# Side-chain replacements in a nanobody against a DUF1828 protein

The target was a DUF1828 domain-containing protein from Companilactobacillus.

Target sequence: MTSIANDKKKRESKMDNDSYLTFPFEMGTLKEIKIRKIISGDQISLTDDGKVVRELILAGIGLNQVQECATKFGVDFDNQTLTITTDIDHVKMAKDKILQTMLLLATR

Starting nanobody, numbered sequentially along the chain: QVQLQESGGGLVQAGGSLRLSCAASGNTVSRMPVGWYRQAPGKEREFVAGIIGDTTLYADSVKGRFTISRDNAKNTVYLQMNSLKPEDTAVYYCAAVTGPLLTSYWGQGTQVTVSS

The two are predicted to dock like this:
């Protein structure tokens, strides 16, 4: 009498190419801010995946305001998503710029 | 509801230093972006410095002279202002942003006057 019970699929799946920078402050309805970090070769991209932009829009901040502020800090705004791409050696500066953009857009 | 109270302003000679304080109640300063802004007579309000999580941000005109910091135990954000110039003369305001509609909460301001 042998019963091979198994197993299970692991409910948890790892997203091998995705990692997040998590910031413990609230933005609109978000309880914390997650910025997705994407590594491709020698480049790294940081993106809000449009989630922070959605909160800004819901709070009444216009798309033109988002574009102008993003451009000022060298952050790309496209498809209602904020993204900054840089060499992997400059990820701290890229983080500072995308957060700066969010701070100045959110403070009225 | 967040309340912010600035203190530490005053009259100081050029080259001197002041430390401004922004005491918060109603939410913790580590959970919301906090910034310092200033407005001189006849001018628009301008960003001075900000703190978001562990990241600090500065306007170019104050970089190297001003330092923003946070004391979570006192629920207070500070602006240390060194090498003050007459051009730094303004009312300084702290502001925080929180809540689902990104409400900005402002202090009442503290006057900084730098004499030459």
């Amino acid at each position: 009498m042998t019963s091979i019970a198994n197993d299970k699929k692991k409910r948890e799946s790892k997203m091998d190419n995705d990692s997040y920078l998590t910031f413990p402050f609230e933005m609109g309805t978000l309880k914390e801010i997650k910025i997705r970090k994407i590594i491709s070769g020698d480049q790294i991209s940081l993106t809000d995946d449009g989630k922070v932009v959605r909160e800004l829009i819901l709070a009444g901040i216009g798309l033109n305001q988002v574009q102008e502020c993003a451009t000022k800090f060298g952050v790309d705004f496209d498809n209602q998503t904020l993204t900054i791409t840089t060499d992997i050696d400059h990820v701290k500066m890229a983080k500072d710029k995308i957060l700066q953009t969010m701070l100045l857009l959110a403070t009225r | 509801q967040v309340q912010l109270q600035e203190s530490g302003g005053g009259l100081v000679q050029a080259g001197g230093s002041l430390r401004l304080s922004c005491a918060a109640s109603g939410n913790t300063v580590s959970r919301m972006p906090v910034g310092w802004y200033r407005q001189a007579p006849g001018k628009e309000r301008e960003f001075v410095a900000g703190i978001i999580g562990d990241t600090t941000l500065y306007a170019d005109s104050v970089k190297g002279r001003f330092t923003i910091s946070r004391d979570n135990a006192k629920n207070t954000v500070y602006l240390q202002m060194n090498s003050l110039k007459p051009e730094d003369t303004a009312v300084y305001y702290c502001a925080a942003v929180t809540g689902p509609l990104l409400t900005s909460y402002w202090g009442q301001g503290t006057q900084v006057t730098v004499s030459s």

All structures and binding outcomes described here came from computational prediction rather than measurement.

Step 1. The replacements L57Y in CDR2 and P100I in CDR3 together came out behind the starting design in the prediction. The binder's Leu57 had packed against target Gln100, while its Pro100 had only grazed target Gly28, Thr29 and Glu55. The variant could not be placed reliably on the target, and neither replacement could be blamed individually.

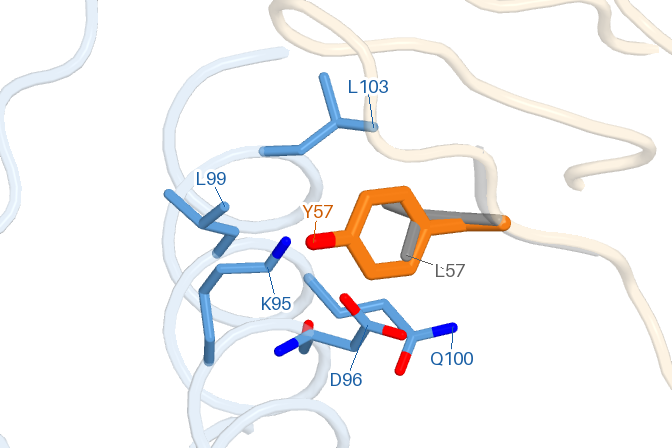
L57Y near target Asp96, Leu99 and Gln100, overlaid on the earlier pose, with the old side chain gray, the new one orange and target residues blue. These views use one predicted model apiece and draw its polar contacts as dashes; a bond that most other predictions lack is treated as absent in the text.

Step 2. P100R alone was predicted to impair binding relative to the starting design. It exchanged a rigid, lightly contacting proline for a long, positively charged side chain. No dependable pose emerged, and the few contacts of the proline did not explain the setback. The starting design remained the running best.

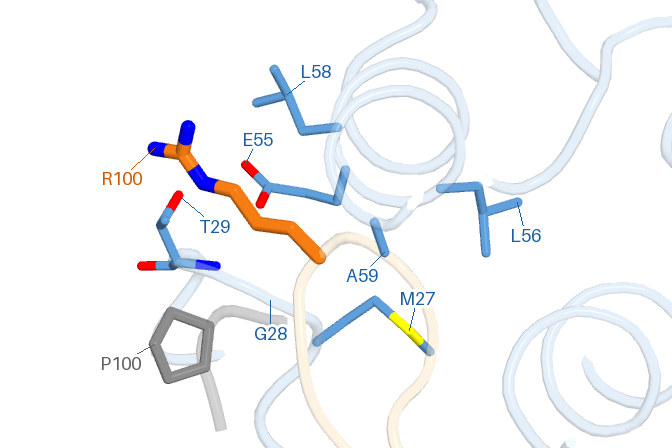
P100R near target Gly28, Thr29 and Glu55, overlaid on the earlier pose.

Step 3. T55Y in CDR2, combined with T98R in CDR3, was predicted to be beneficial. Binder Thr55 had packed only on target Leu99, whereas tyrosine also reached Phe23, Lys95 and Asp96 and hydrogen-bonded to Asp96. An aromatic ring with a polar tip plausibly suited this mixed hydrophobic and charged surface. Binder Thr98 had brushed target Glu26, and Arg98 made no persistent contact. Elsewhere, binder Phe47 gained packing on target Gln100, Leu57 on Leu99, and Lys63 formed a salt bridge with Asp96. The contacts pointed to the tyrosine, although this step did not separate the replacements. Both entered the running best.

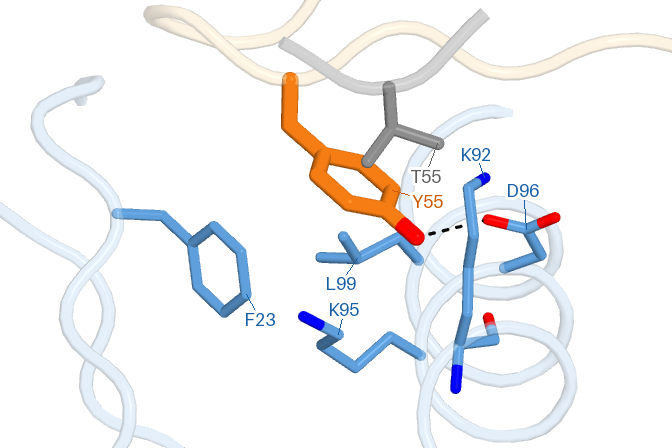
T55Y with target Phe23, Lys95, Asp96 and Leu99.

Step 4. V29I in CDR1 was expected to help and was carried forward. Neither valine nor isoleucine made steady contact with the target, so the interface offered no explanation. The slightly larger side chain may have supported the binder's own loop.

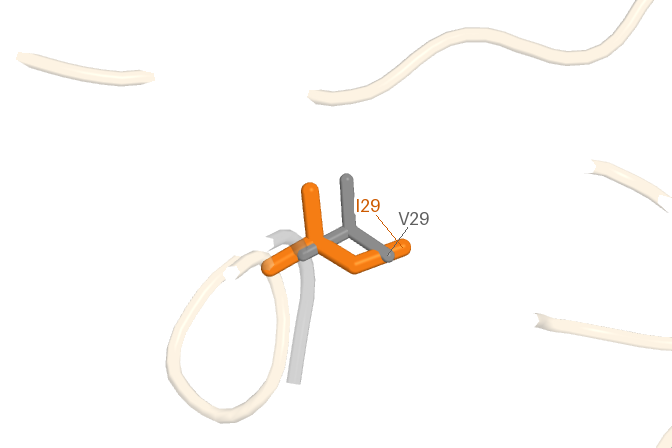
V29I, with no target residue near enough to be drawn.

Step 5. Pairing R31S in CDR1 with L57M in CDR2 was predicted to be strongly deleterious. Binder Arg31 had formed a salt bridge and a main-chain hydrogen bond with target Glu26, and had hydrogen-bonded to the backbone of Pro24 and Lys31. Binder Leu57 had lain against target Asp96, Leu99 and Gln100. The variant's pose was uncertain. Serine lacks arginine's charge and reach, and methionine is more flexible than leucine, so either could have contributed. Both were discarded.

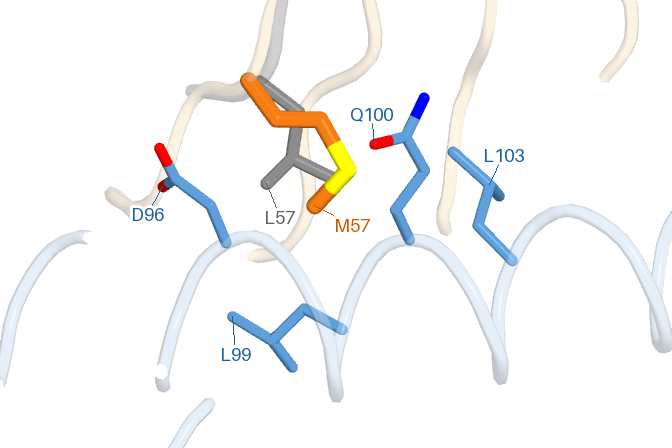
L57M near target Asp96, Leu99 and Gln100, overlaid on the earlier pose.

Step 6. With G35D in CDR1 and L57Y in CDR2, the design fell far behind the running best in the prediction. Binder Gly35 had sat just within reach of target Leu103, and Leu57 had packed on the same helix. No reliable pose was found. Burying aspartate beside a leucine could have been costly, as could fitting a ring into the space of Leu57, but the pairing left the cause open.

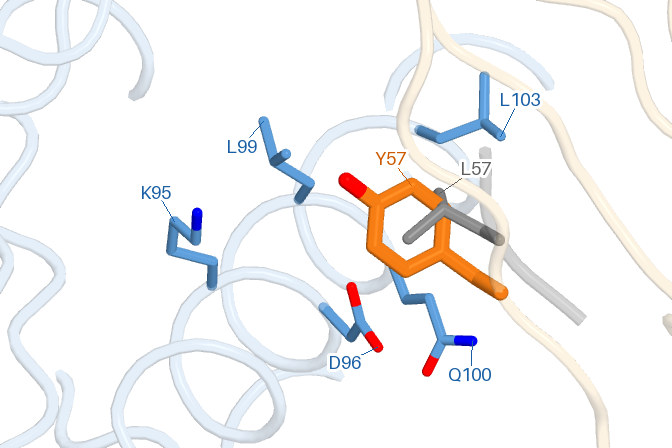
L57Y with target Lys95, Asp96, Leu99, Gln100 and Leu103.

Step 7. G99I in CDR3 was expected to hurt severely. Binder Gly99 had made only slight contact with target Gly28, and the isoleucine variant had no well-defined pose. Glycine permits close backbone approach and unusual backbone angles, either of which a branched side chain might have prevented.

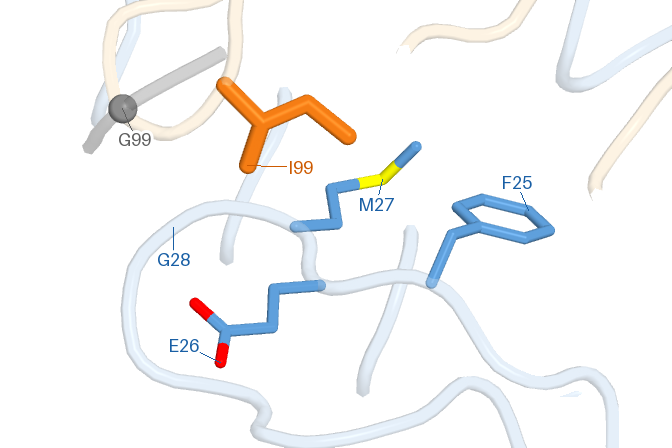
G99I beside the target loop from Phe25 to Gly28.

Step 8. L102Y in CDR3 was predicted to impair binding greatly. Binder Leu102 had packed among target Met27, Leu56, Ala59 and Ala106, with a backbone hydrogen bond to Arg108. Tyrosine kept the Met27, Leu56 and Ala59 contacts, added Gly28 and Glu55, and hydrogen-bonded to the side chain and backbone of Glu55, but lost Ala106 and Arg108. Binder Arg31 also lost hydrogen bonds to the backbone of target Glu26 and Lys31, as did Tyr55 to that of Lys92. The ring probably fitted this hydrophobic pocket less well and shifted the binder, at a cost its new bonds did not repay.

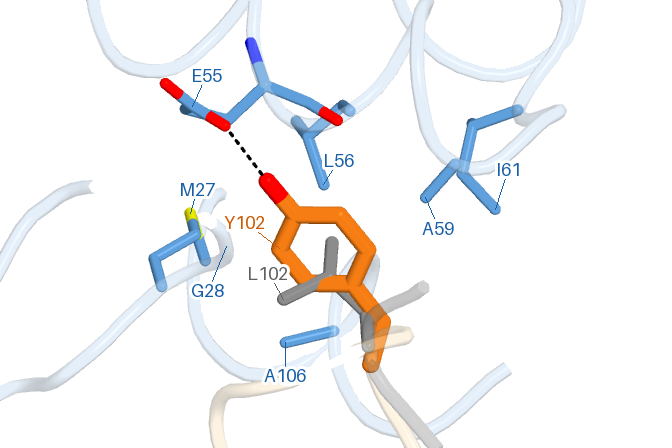
L102Y with target Met27, Glu55, Leu56, Ala59 and Ala106.

Step 9. The reversion Y55T came out far behind in the prediction. Binder Tyr55 had covered target Phe23, Lys95, Asp96 and Leu99 and hydrogen-bonded to Asp96 and the Lys92 backbone. With threonine, presumably too short to span this patch, the pose became unreliable. Because Arg98 was still present, this step isolated the tyrosine's importance to the running best.

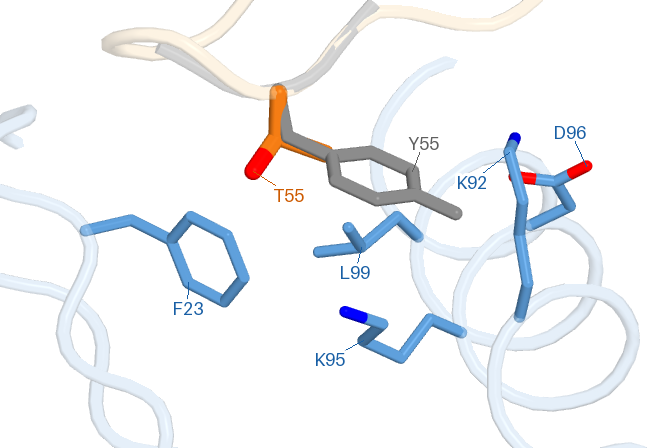
Y55T near target Phe23, Asp96 and Leu99, overlaid on the earlier pose.

Step 10. A large loss was also predicted for Y55E, which could not be docked with confidence. Glutamate offered no ring to pack on target Phe23 and Leu99, and would have brought negative charge near Asp96. The neighboring target Lys92 and Lys95 apparently did not compensate, and Tyr55 was retained.

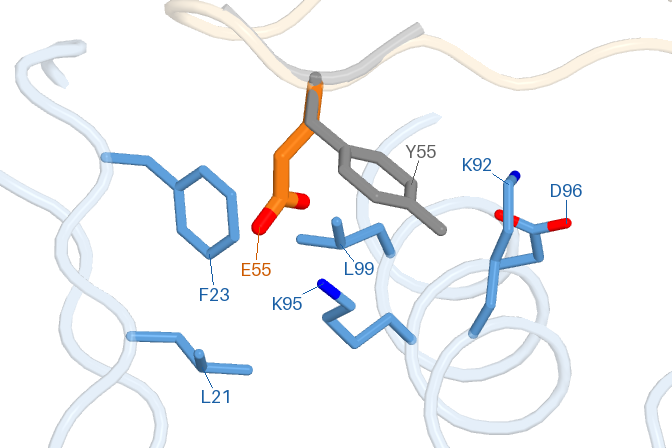
Y55E near target Phe23, Lys92, Lys95 and Asp96, overlaid on the earlier pose.

Step 11. G99D was predicted to be highly deleterious. The light contact between binder Gly99 and target Gly28 gave way to an unresolved pose. Since hydrophobic isoleucine and acidic aspartate fared alike, the likelier problem was the presence of a side chain rather than its polarity.

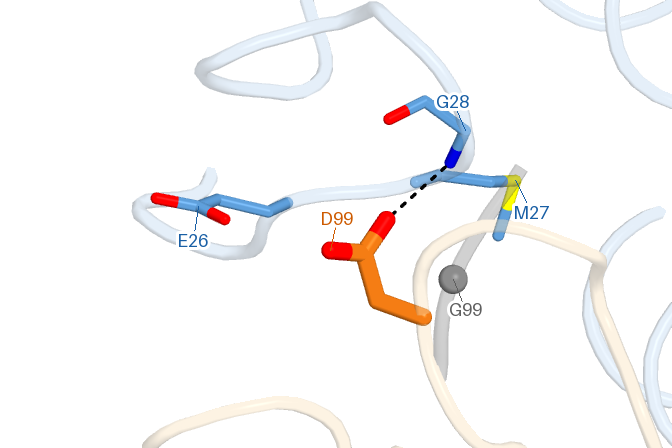
G99D with target Glu26, Met27 and Gly28.

Step 12. G35A was expected to hurt, and was not kept. Binder Ala35 packed on target Leu103, which glycine had scarcely reached, so the contacts alone did not explain the result. Even a methyl group may have held the two surfaces apart or disturbed the nanobody locally.

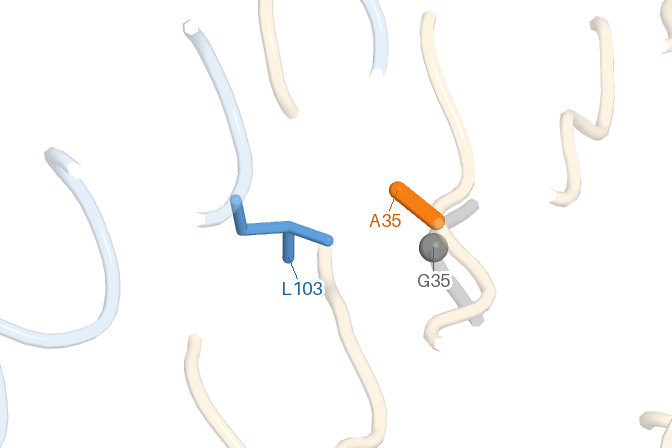
G35A with target Leu103.

Step 13. S104F in CDR3 came out well behind the running best, with a large predicted loss. Binder Ser104 had packed on target Thr107 and hydrogen-bonded to the Ala106 backbone. The phenylalanine variant lacked a trustworthy pose, perhaps because the ring was too bulky to sit against the end of this target helix.

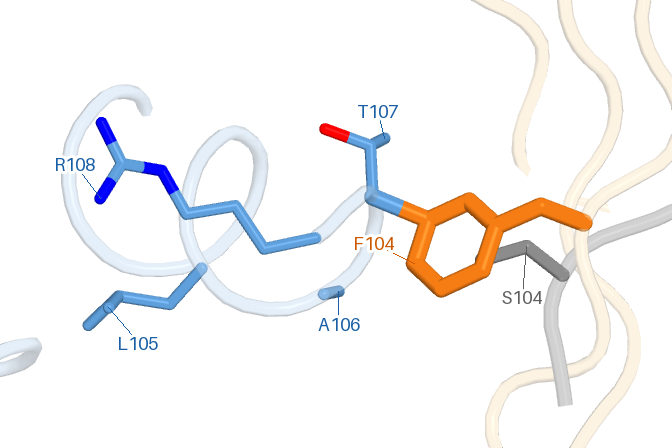
S104F with target Leu105, Ala106, Thr107 and Arg108.

Step 14. Together, S30Y in CDR1 and P100I in CDR3 were predicted to impair binding severely. Binder Ser30 had skimmed target Phe25, and Pro100 had lain loosely by Gly28, Thr29 and Ala59. The larger hydrophobic side chains yielded no settled pose, and the old contacts did not reveal which was responsible.

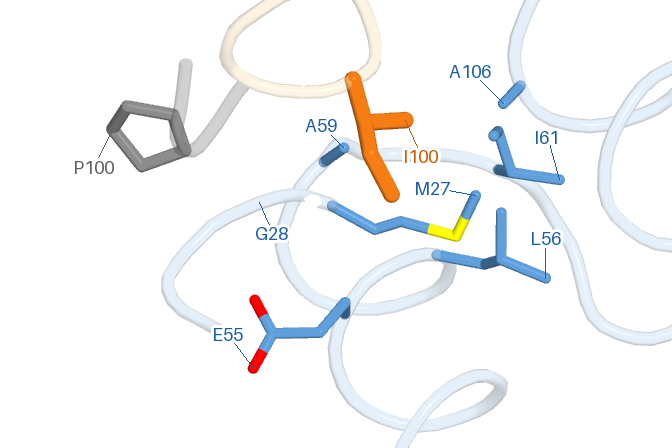
P100I near target Gly28, Glu55 and Ala59, overlaid on the earlier pose.

Step 15. The combination of Y55R and L102D was expected to hurt greatly. It removed both the binder's ring on target Phe23 and Leu99 and its leucine among Met27, Leu56, Ala59 and Ala106, leaving the pose in doubt. Charged groups were probably poor substitutes at these hydrophobic contacts, although their separate costs were unknown.

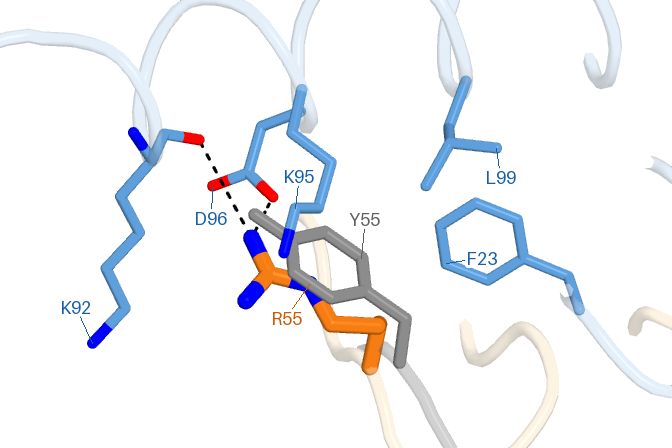
Y55R with target Phe23, Lys92, Lys95, Asp96 and Leu99.

Step 16. P100R, now made in the presence of Ile29, Tyr55 and Arg98, was predicted to improve binding greatly and became the running best. Binder Pro100 had lightly contacted target Gly28, Thr29 and Ala59. Arg100 lay near the like-charged target Lys31, which did not explain the gain. Elsewhere, binder Gly99 gained a main-chain hydrogen bond with target Gly28, Ile52 packed on Pro24, and Trp106 on Arg108. Binder Arg31 lost its salt bridge and main-chain bond with target Glu26 and its bond to the Lys31 backbone. Removing proline may have let CDR3 settle against the target loop. The contrast with step 2 suggested that the benefit depended on the replacements accepted in between.

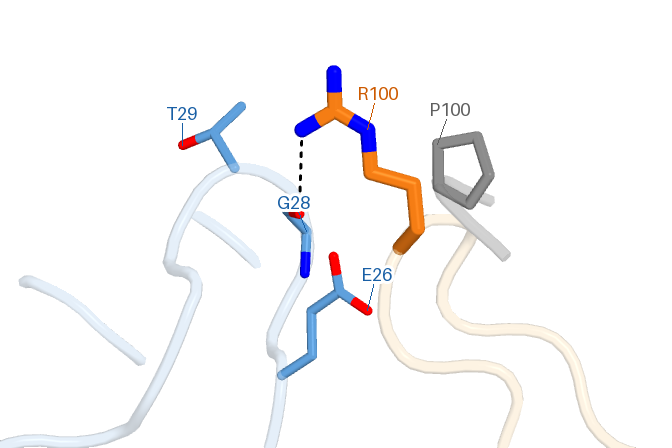
P100R with target Glu26, Gly28 and Thr29, the old binder overlaid on the new pose.

Step 17. Y55H with R100T came out behind in the prediction. Binder His55 kept contact with target Phe23 but lost the tyrosine's packing on Lys95, Asp96 and Leu99 and its hydrogen bond to Asp96. Thr100 hydrogen-bonded to target Glu26 in place of arginine's approach to Lys31. Binder Glu44 also gained a salt bridge with target Lys72, and Trp106 a hydrogen bond to the Arg108 backbone. The smaller ring's lost coverage may have outweighed these gains, but the replacements were not separated, and neither was kept.

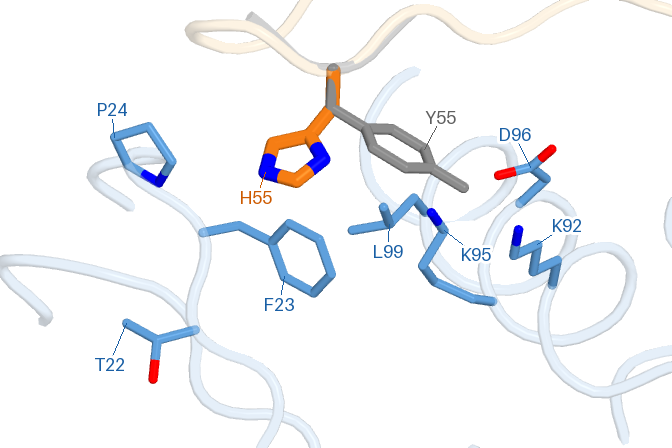
Y55H with target Phe23, Lys95, Asp96 and Leu99.

Step 18. L101T and S104A, both in CDR3, were predicted to be beneficial and were carried forward. Binder position 101 had no lasting target contact before or after. Ala104 gave up the serine's hydrogen bond to the target Thr107 backbone but still packed on that residue. Binder Ala95 gained packing on Thr107, Trp106 hydrogen-bonded to its backbone, and Glu44 formed a salt bridge with target Lys72. Packing of binder Tyr55 on target Asp96 and of Trp106 on Arg108 was lost. Smaller side chains may have allowed a closer fit around Thr107, though neither replacement could be credited alone.

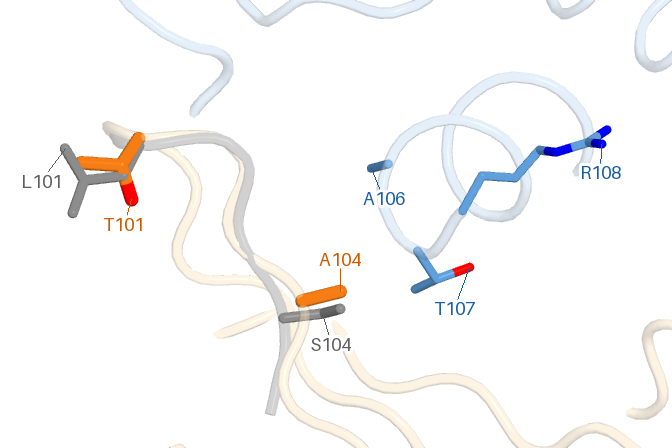
S104A and L101T with target Ala106, Thr107 and Arg108.

Step 19. G50F in CDR2 together with G99Y in CDR3 was predicted to be strongly deleterious. Binder Gly50 had just reached target Leu103, and Gly99 had hydrogen-bonded through its backbone to Gly28. No credible pose remained. Either ring could have crowded the interface, and the earlier replacements of Gly99 made that position a reasonable suspect.

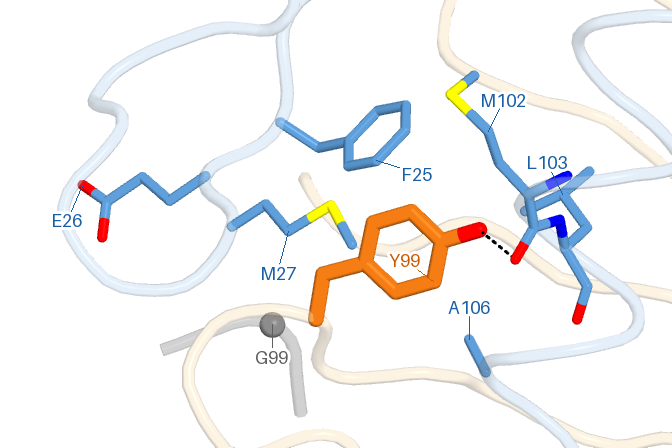
G99Y with target Phe25, Glu26, Met27, Leu103 and Ala106.

The best design overall was that of step 18, carrying V29I, T55Y, T98R, P100R, L101T and S104A. It came out far ahead of the start in the prediction, with a confidently modelled interface.

Final sequence: QVQLQESGGGLVQAGGSLRLSCAASGNTISRMPVGWYRQAPGKEREFVAGIIGDYTLYADSVKGRFTISRDNAKNTVYLQMNSLKPEDTAVYYCAAVRGRTLTAYWGQGTQVTVSS

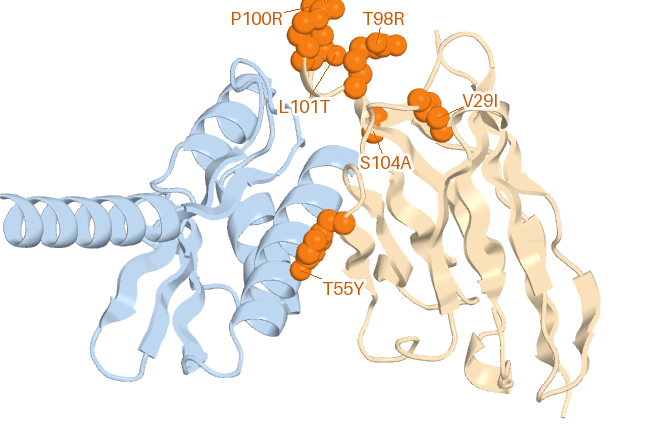
The final complex, with the target pale blue, the binder pale orange and side chains differing from the start as orange spheres.

For this target, the predictions favored a binder that covered the helix from Asp96 to Thr107 and the segment from Phe23 to Gly28. Binder position 55 did best with tyrosine, whose ring packed on target Phe23 and Leu99 while it hydrogen-bonded to Asp96. Position 102 favored leucine, against target Met27, Glu55, Leu56 and Ala59. Binder Pro33 and Ile52 covered target Phe25, and Leu57, replaced only in pairs, lay on Asp96, Leu99 and Gln100. Binder Tyr37, Ala95, Val97, Ala104 and Trp106 surrounded target Thr107, while framework Glu44 and Asp60 formed salt bridges with Lys72 and Lys97.

The predictions also favored glycine at binder positions 35 and 99 and a small residue at 104. Arg100 helped only in the later background, and Ile29 helped without contacting the target. The replacements to avoid were those that added bulk at these small positions, put a shorter or charged side chain in place of Tyr55, or enlarged Leu102 to tyrosine. New contacts alone did not ensure better predicted binding.